User: The target is the S1 motif domain of Clostridium beijerinckii polyribonucleotide nucleotidyltransferase: GEVYLGKVTKITTFGAFVEILPSKEGLVHISKLAKERVNKVEDVVSIGDEILVKVTEIDNQGRINLSRK

The starting antibody Fv, with heavy (HC) and light (LC) chains each numbered sequentially: VH: QVQLVQSGAEVKKPGASVKVSCKGSGYTFTNSFMHWVRQAPGQRLEWIGEISLGFGGAKYNQKFKGRVTLTVDISASTAYMELSSLRSEDTAVYYCARANYKLNWAAVIWGQGTLVTVSS VL: DVVMTQSPLSLPVTPGEPASISCRSSQSLLTSNGINYLNWYLQKPGQSPQLLIYGASNRASGVPDRFSGSGSGTDFTLKISRVEAEDVGVYYCMQSLPGSSTFGQGTKVEIK

The predicted pose of the binder on its target:
């Protein structure tokens, strides 16, 4: 549930990877990048952007899942 | 297999409200949008609105704005559609349908439908 | 509002014969990202709708290859190369541009 000012490090078709702490990275799924439907991740974020994100859970593979605030 | 299970049929009088539930499966519930669609007897499918299952933000068909409220209870993996000030014209089967981003947000998983009958 | 118009509205067919359904939108469904926000659904008698085609031309999982979609922008077509008895029902096109959606009137396909 914590909120971080994260830096976008990588963009994929399914989401954006965001560094929230040194050496700590999570994924913002494309469905969680905006309140409206997002068609392409790059339409709403770019590599290097600083965005507010909330930790939502750790998935079954140990990945940190994030939601844009 | 992912399924959407809707609440049972309802009989209501004009002026009342109805709240239809749509329970989804599991872990990926919030990674989607939910459409709500209705179909009056013998008529076409009619889009009511959509709601982000992660954010709770909704968009509505203007025809229904002011009478319909879409909500989500993330902890219960359940979406709701509430329609107020019911009229006989609101008699229809109401469907929920879950969108998938891999299919350009097409509605791909549909609930079984909930018949709402509005009669005096 | 985006208006979706299907033709024909009724389509009696003989099994084994081809069928074709047209769908037109009042606005372009092709966005700058190259996606046509046009889907096709089949509603069999007594059942919920099922997705056949998304993005104008992509078959959904499990949909037989006798179904194909084509078109772009405002004019779209669903074809069934050889209609089978299980294909009867009402076919709907649906525009799904972000923020709103609209169904066509439906095309009832039935065995004559």
């Amino acid at each position: 549930g914590e909120v971080y000012l994260g830096k976008v490090t990588k963009i994929t078709t399914f989401g954006a990877f965001v560094e929230i702490l040194p050496s700590k990275e999570g994924l913002v799924h494309i469905s969680k990048l905006a309140k409206e439907r997002v068609n392409k991740v790059e339409d709403v974020v770019s590599i290097g952007d600083e965005i507010l994100v909330k930790v939502t859970e750790i998935d079954n593979q140990g990945r940190i899942n994030l939601s844009r605030k | 297999q992912v399924q959407l299970v809707q609440s049972g049929a309802e009989v209501k009088k004009p002026g009342a409200s109805v709240k239809v539930s749509c329970k989804g499966s599991g872990y990926t519930f919030t990674n989607s949008f939910m459409h709500w669609v209705r179909q009056a007897p013998g008529q076409r499918l009619e889009w009511i609105g959509e709601i982000s299952l992660g954010f709770g933000g909704a968009k509505y068909n203007q025809k229904f704005k002011g009478r319909v409220t879409l909500t989500v209870d993330i902890s219960a993996s359940t979406a709701y559609m509430e329609l107020s000030s019911l009229r006989s014209e609101d008699t229809a089967v109401y469907y929920c349908a879950r969108a998938n981003y891999k299919l350009n947000w097409a509605a791909v998983i549909w609930g079984q439908g909930t018949l709402v009958t509005v009669s005096s | 509002d985006v208006v979706m118009t299907q033709s024909p509205l009724s389509l009696p067919v003989t099994p084994g014969e081809p069928a074709s359904i047209s769908c037109r939108s009042s606005q372009s469904l092709l966005t700058s990202n190259g996606i046509n926000y046009l889907n096709w659904y089949l509603q069999k008698p007594g059942q919920s709708p099922q997705l056949l085609i998304y993005g104008a031309s992509n078959r959904a999982s499990g949909v037989p290859d006798r179904f194909s979609g084509s078109g772009s922008g405002t004019d779209f077509t669903l074809k069934i190369s050889r209609v089978e008895a299980e294909d009867v029902g009402v076919y709907y096109c649906m525009q799904s541009l972000p923020g709103s959606s609209t169904f066509g009137q439906g095309t009832k396909v039935e065995i004559k």

Advisor: Every structure and binding verdict here is predicted from a modeled interface, not measured.

User: True or false: HC F33Y+F55I is predicted to bind less tightly than the starting sequence.

Advisor: True, predicted binding weakens. In the parent sequence, HC F33 lies against target E36 and R37, and HC F55 against target K32, A34, K35 and R68. Flat rings suit the long hydrocarbon stems of lysine and arginine, so adding a hydroxyl or substituting a branched chain may spoil the fit. The variant has no reliable structure to confirm this.

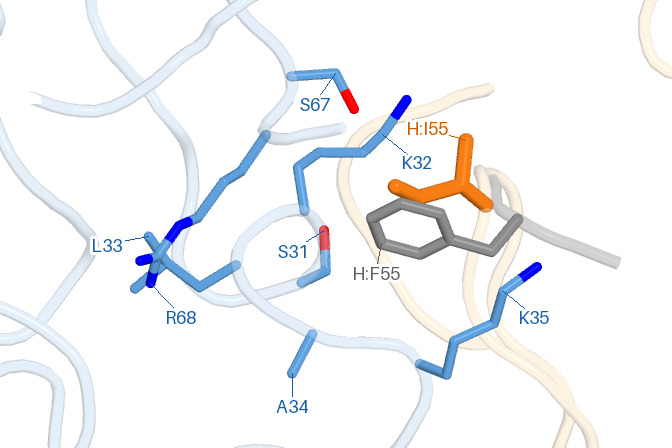
HC F55I, old side chain gray and new orange, with target K32, A34, K35 and R68 in blue. Dashes in these pictures mark polar contacts in a single prediction; the text counts only contacts that most of the models share.

User: Rank HC F55W+G57Y against the parent sequence: which is predicted to bind more strongly?

Advisor: Neither; they look equivalent in the model, so the parent sequence stays. HC W55 keeps phenylalanine's partners and hydrogen bonds to the target A34 backbone. HC Y57 reaches target K35, where glycine made no lasting contact. Meanwhile, LC I35 meets target N39 and LC N33 leaves target K40. The new contacts bring no clear net benefit.

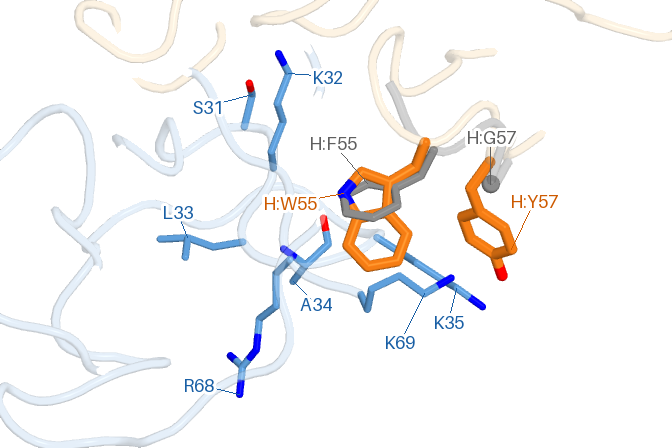
HC F55W+G57Y with target K32, A34, K35 and R68.

User: Claim: HC Y27F+W105N is a better predicted binder than the parent sequence. Agree or disagree?

Advisor: Disagree; it is predicted to bind worse. HC Y27 only grazes target E57 and N60, whereas HC W105 rests on target I30, S31 and R37 and hydrogen bonds to the V38 backbone. Losing that broad ring is the likelier cause, although the variant's placement is uncertain.

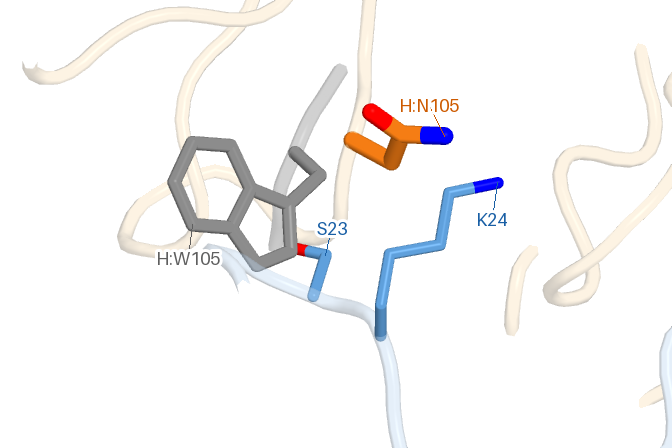
HC W105N with target S23 and K24, the old binder overlaid on the new pose.

User: True or false: HC N31T+F55E is predicted to bind less tightly than the parent sequence.

Advisor: False; predicted binding is roughly equal, and neither replacement is kept. HC N31 touches target H29 and hydrogen bonds to K32. Glutamate at HC 55 might offset the lost ring by attracting nearby target lysines, but no dependable structure supports that guess.

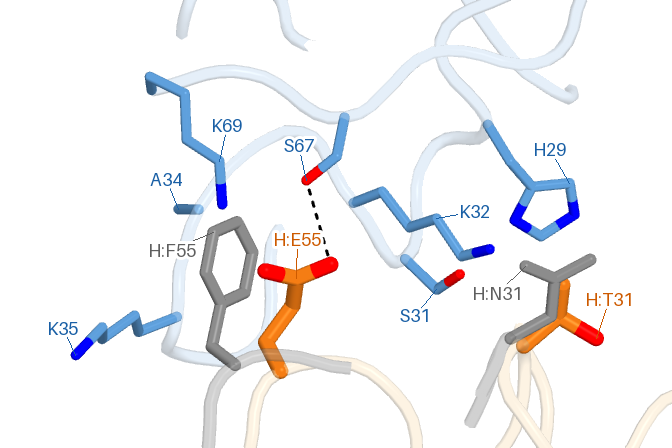
HC N31T+F55E with target H29, K32, A34 and K35.

User: Which ranks higher in predicted binding, HC F55W + LC S96D or the parent sequence?

Advisor: The variant is predicted to be slightly stronger and becomes the parent sequence. LC D96 keeps its backbone hydrogen bond to target R37 and adds a salt bridge to it, while HC W55 covers the same residues as phenylalanine. LC I35 gains target N39, but HC F33 and K59 stop packing against target E36, and LC N33 loses target K40. The new charge pair plausibly helps, though it is not tested alone.

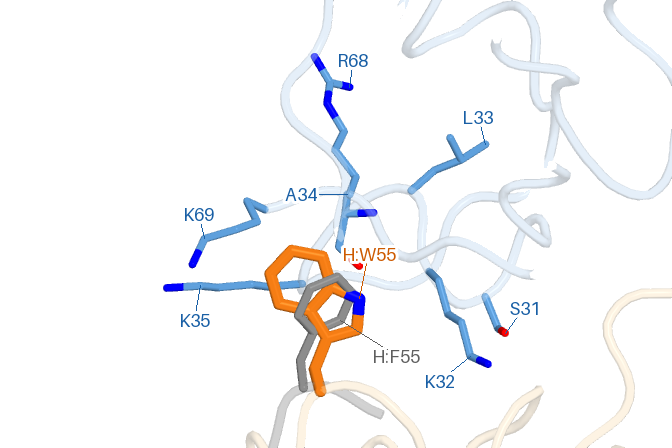
HC F55W with target K32, A34, K35 and R68.

User: Claim: HC F33A+N104Q improves predicted binding over the parent sequence. Agree or disagree?

Advisor: Disagree; modeled binding is worse. HC F33 leans on target R37, while HC N104 merely brushes target N39. Alanine probably leaves the arginine less supported, but the variant cannot be placed with confidence.

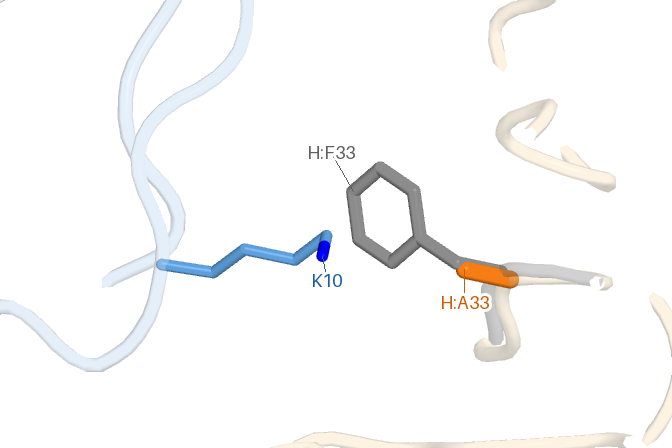
HC F33A with target K10, the old binder overlaid on the new pose.

User: True or false: HC N31E+Y101H is expected to bind less tightly than the parent sequence.

Advisor: True, expected binding drops. HC Y101 covers target F14, H29 and I30, a largely hydrophobic patch that the smaller, more polar histidine may suit poorly. Replacing HC N31 also risks its hydrogen bond to target K32. The new contacts are unresolved.

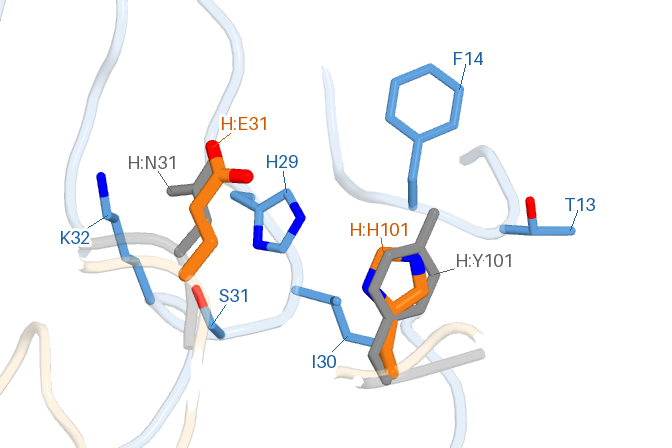
HC N31E+Y101H with target F14, H29, I30 and K32.

User: Rank HC K59H+Y101I against the parent sequence for predicted binding.

Advisor: The parent sequence is predicted to bind more strongly. HC K59 has only marginal contact with target E36 here, so suspicion falls on HC Y101. Isoleucine is hydrophobic but offers target F14 and H29 no aromatic face. Without a trustworthy pose, that remains an inference.

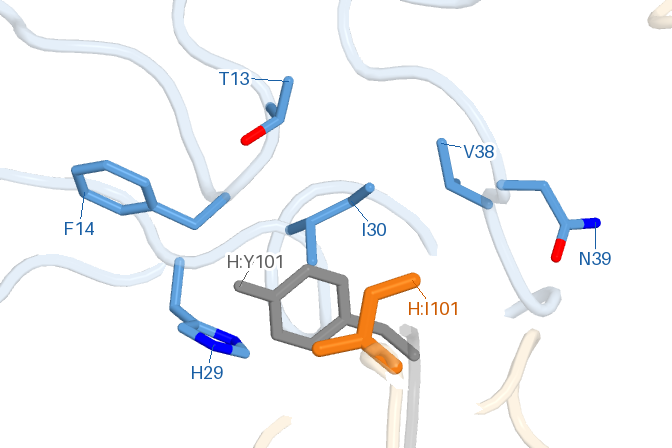
HC Y101I with target F14, H29 and I30.

User: Claim: HC G54F+G57Y is a better predicted binder than the parent sequence. Agree or disagree?

Advisor: Agree, it is predicted to bind far better, and both replacements carry forward. HC G54 hardly reaches target K32, whereas phenylalanine lies against K32, T56 and S67. HC Y57 turns an idle position into a contact with target K35 and E36, and HC W55 gains a hydrogen bond to the target S31 backbone. The rings seem to fill unused space, though their separate contributions are unclear.

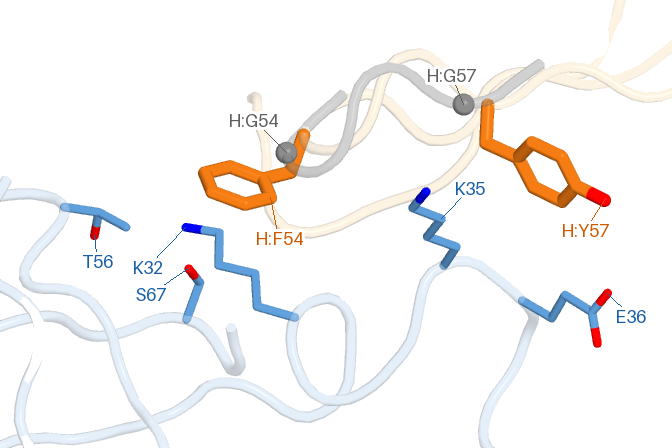
HC G54F+G57Y with target K32, K35, E36, T56 and S67.

User: True or false: HC W55Y+W105Y is predicted to bind less tightly than the parent sequence.

Advisor: True, predicted binding is weaker. HC Y55 retains the packing but shifts its hydrogen bonds from the backbone of target S31 and A34 to that of K32 and R68. HC Y105 keeps target R37 and the V38 backbone bond and now rests on V38, yet loses I30 and S31. The salt bridge from HC K59 to target E36 also disappears. Tyrosine may be too small to span the HC 105 site.

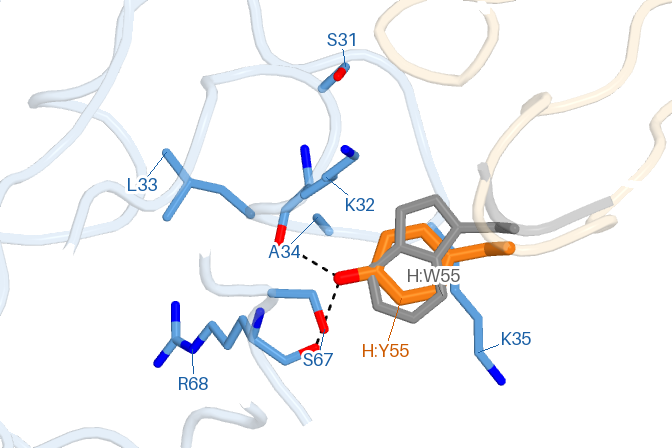
HC W55Y with target S31, K32, A34, K35 and R68.

User: Rank HC F54E+W55Y against the parent sequence: which is modeled as stronger?

Advisor: Neither; modeled binding is about equal, so the parent sequence stands. HC E54 gives up target T56 but forms a salt bridge with K32 and a hydrogen bond to S67. HC Y55 again switches backbone partners, and the HC T30 backbone bonds to target S31. Polar contacts may compensate for lost ring surface.

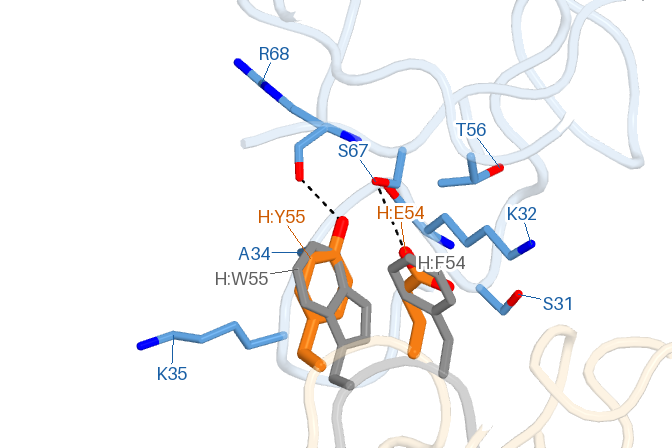
HC F54E+W55Y with target S31, K32, T56, S67 and R68.

User: Claim: HC S52Y+N104K beats the parent sequence in predicted binding. Agree or disagree?

Advisor: Disagree; the prediction is far worse. HC S52 only skims target K35, and HC N104 target R37 and N39, so the old contacts do not explain the drop, and no credible pose emerges. Tyrosine might crowd the interface, or lysine might repel target R37.

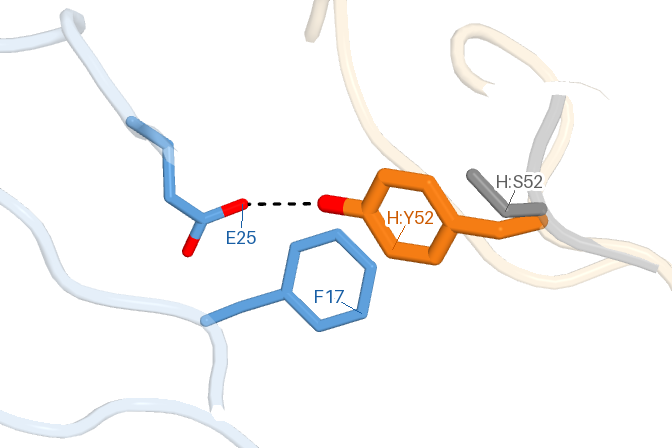
HC S52Y with target F17 and E25, the old binder overlaid on the new pose.

User: True or false: HC F54G+W55F is predicted to bind less tightly than the parent sequence.

Advisor: False; it is predicted to bind slightly more tightly and becomes the parent sequence. Both positions regain their starting residues. HC G54 loses target T56 and S67 and scarcely meets K32. HC F55 still sits against target K32, A34 and K35, without tryptophan's hydrogen bonds. These losses do not explain the gain, but they suggest that HC F54 and W55 are dispensable with HC Y57 present.

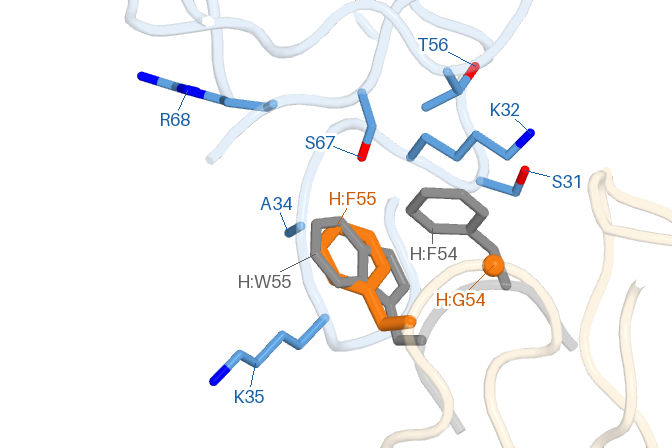
HC F54G+W55F with target K32, A34, K35, T56 and S67.

User: Which ranks higher in predicted binding, HC G54F+Y57G or the parent sequence?

Advisor: The parent sequence is predicted to be stronger. HC F54 recovers its contacts with target K32, T56 and S67, but HC G57 abandons target K35 and E36, and HC K59 loses its packing and salt bridge with E36. Covering target K35 and E36 appears to matter more than filling HC 54.

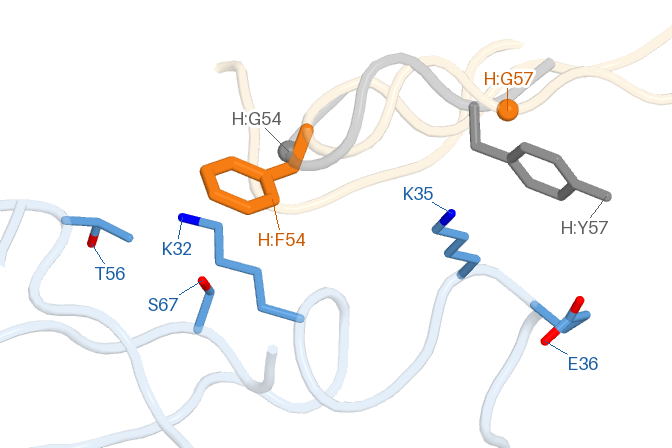
HC G54F+Y57G with target K32, K35, E36, T56 and S67.

User: Claim: HC W105E + LC S101E is a better predicted binder than the parent sequence. Agree or disagree?

Advisor: Disagree; computed binding is far worse. LC S101 lightly touches target R37, which already pairs with HC E50 and LC D96. Further acids may repel those partners, and glutamate is unlikely to cover target I30 and S31 as HC W105 does. The variant's geometry is uncertain.

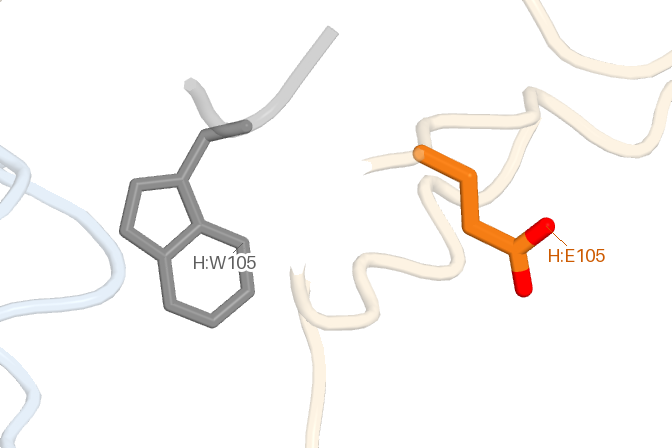
HC W105E, the old binder overlaid on the new pose, with no target residue close enough to draw.

User: True or false: HC F55Q+W105D is expected to bind less tightly than the parent sequence.

Advisor: True, expected binding is far weaker. The variant removes the rings facing target K32, A34 and K35 and target I30, S31 and R37. Polar side chains presumably cannot replace that packing, though their positions are unresolved.

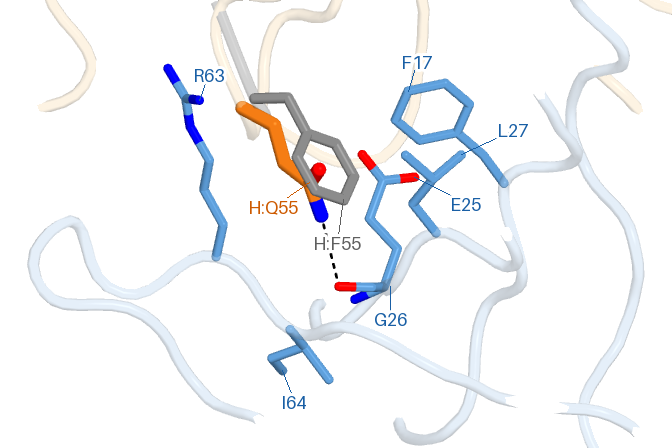
HC F55Q with target F17, E25, L27 and R63, the old binder overlaid on the new pose.

User: Rank HC G54T+W105Q against the parent sequence for predicted binding.

Advisor: The parent sequence is predicted to be far stronger. HC G54 has little contact with target K32, and that position accepts larger residues in other variants. Glutamine at HC 105 can donate a hydrogen bond but lacks tryptophan's broad face, the likelier problem, although no reliable pose confirms it.

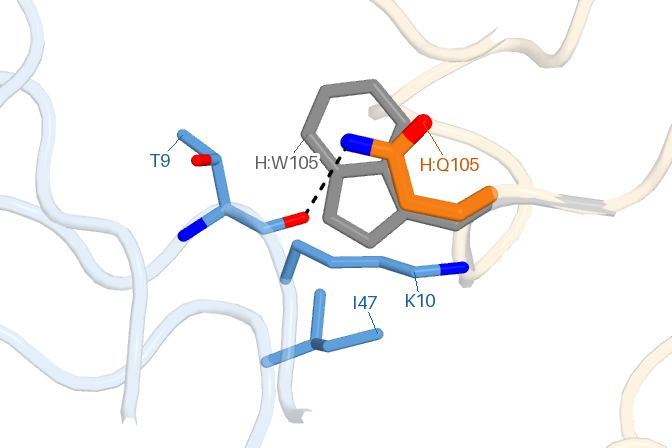
HC W105Q with target T9, K10 and I47, the old binder overlaid on the new pose.

User: Which design is best overall, and what does this target want from a binder?

Advisor: The best carries HC G57Y + LC S96D and is predicted to bind far better than the start, with a moderately confident interface: VH: QVQLVQSGAEVKKPGASVKVSCKGSGYTFTNSFMHWVRQAPGQRLEWIGEISLGFGYAKYNQKFKGRVTLTVDISASTAYMELSSLRSEDTAVYYCARANYKLNWAAVIWGQGTLVTVSS VL: DVVMTQSPLSLPVTPGEPASISCRSSQSLLTSNGINYLNWYLQKPGQSPQLLIYGASNRASGVPDRFSGSGSGTDFTLKISRVEAEDVGVYYCMQDLPGSSTFGQGTKVEIK

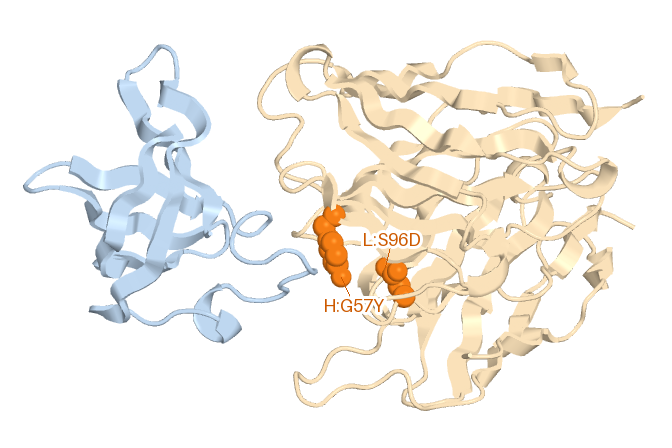
The final complex, target pale blue and binder pale orange, with HC G57Y + LC S96D as orange spheres.

The predictions favor aromatic packing supported by well-placed charges. They prefer tryptophan at HC 105 against target I30, S31 and R37, tyrosine at HC 101 over target F14, H29 and I30, phenylalanine at HC 33 beside target E36 and R37, and tyrosine at HC 57 on target K35 and E36. HC 54 and 55 are more permissive, and glycine and phenylalanine suffice there.

The favored charge pattern places HC E50 and LC D96 around target R37, and HC K59 opposite target E36. HC T30 and N31 supply hydrogen bonds to target K32, while LC I35 and Y37 hold target N39.

The predictions discourage replacing HC W105, Y101 or F33, above all swapping the tryptophan for an acid or amide, and they disfavor HC S52Y+N104K. Because every variant pairs replacements, these preferences for individual positions remain inferences.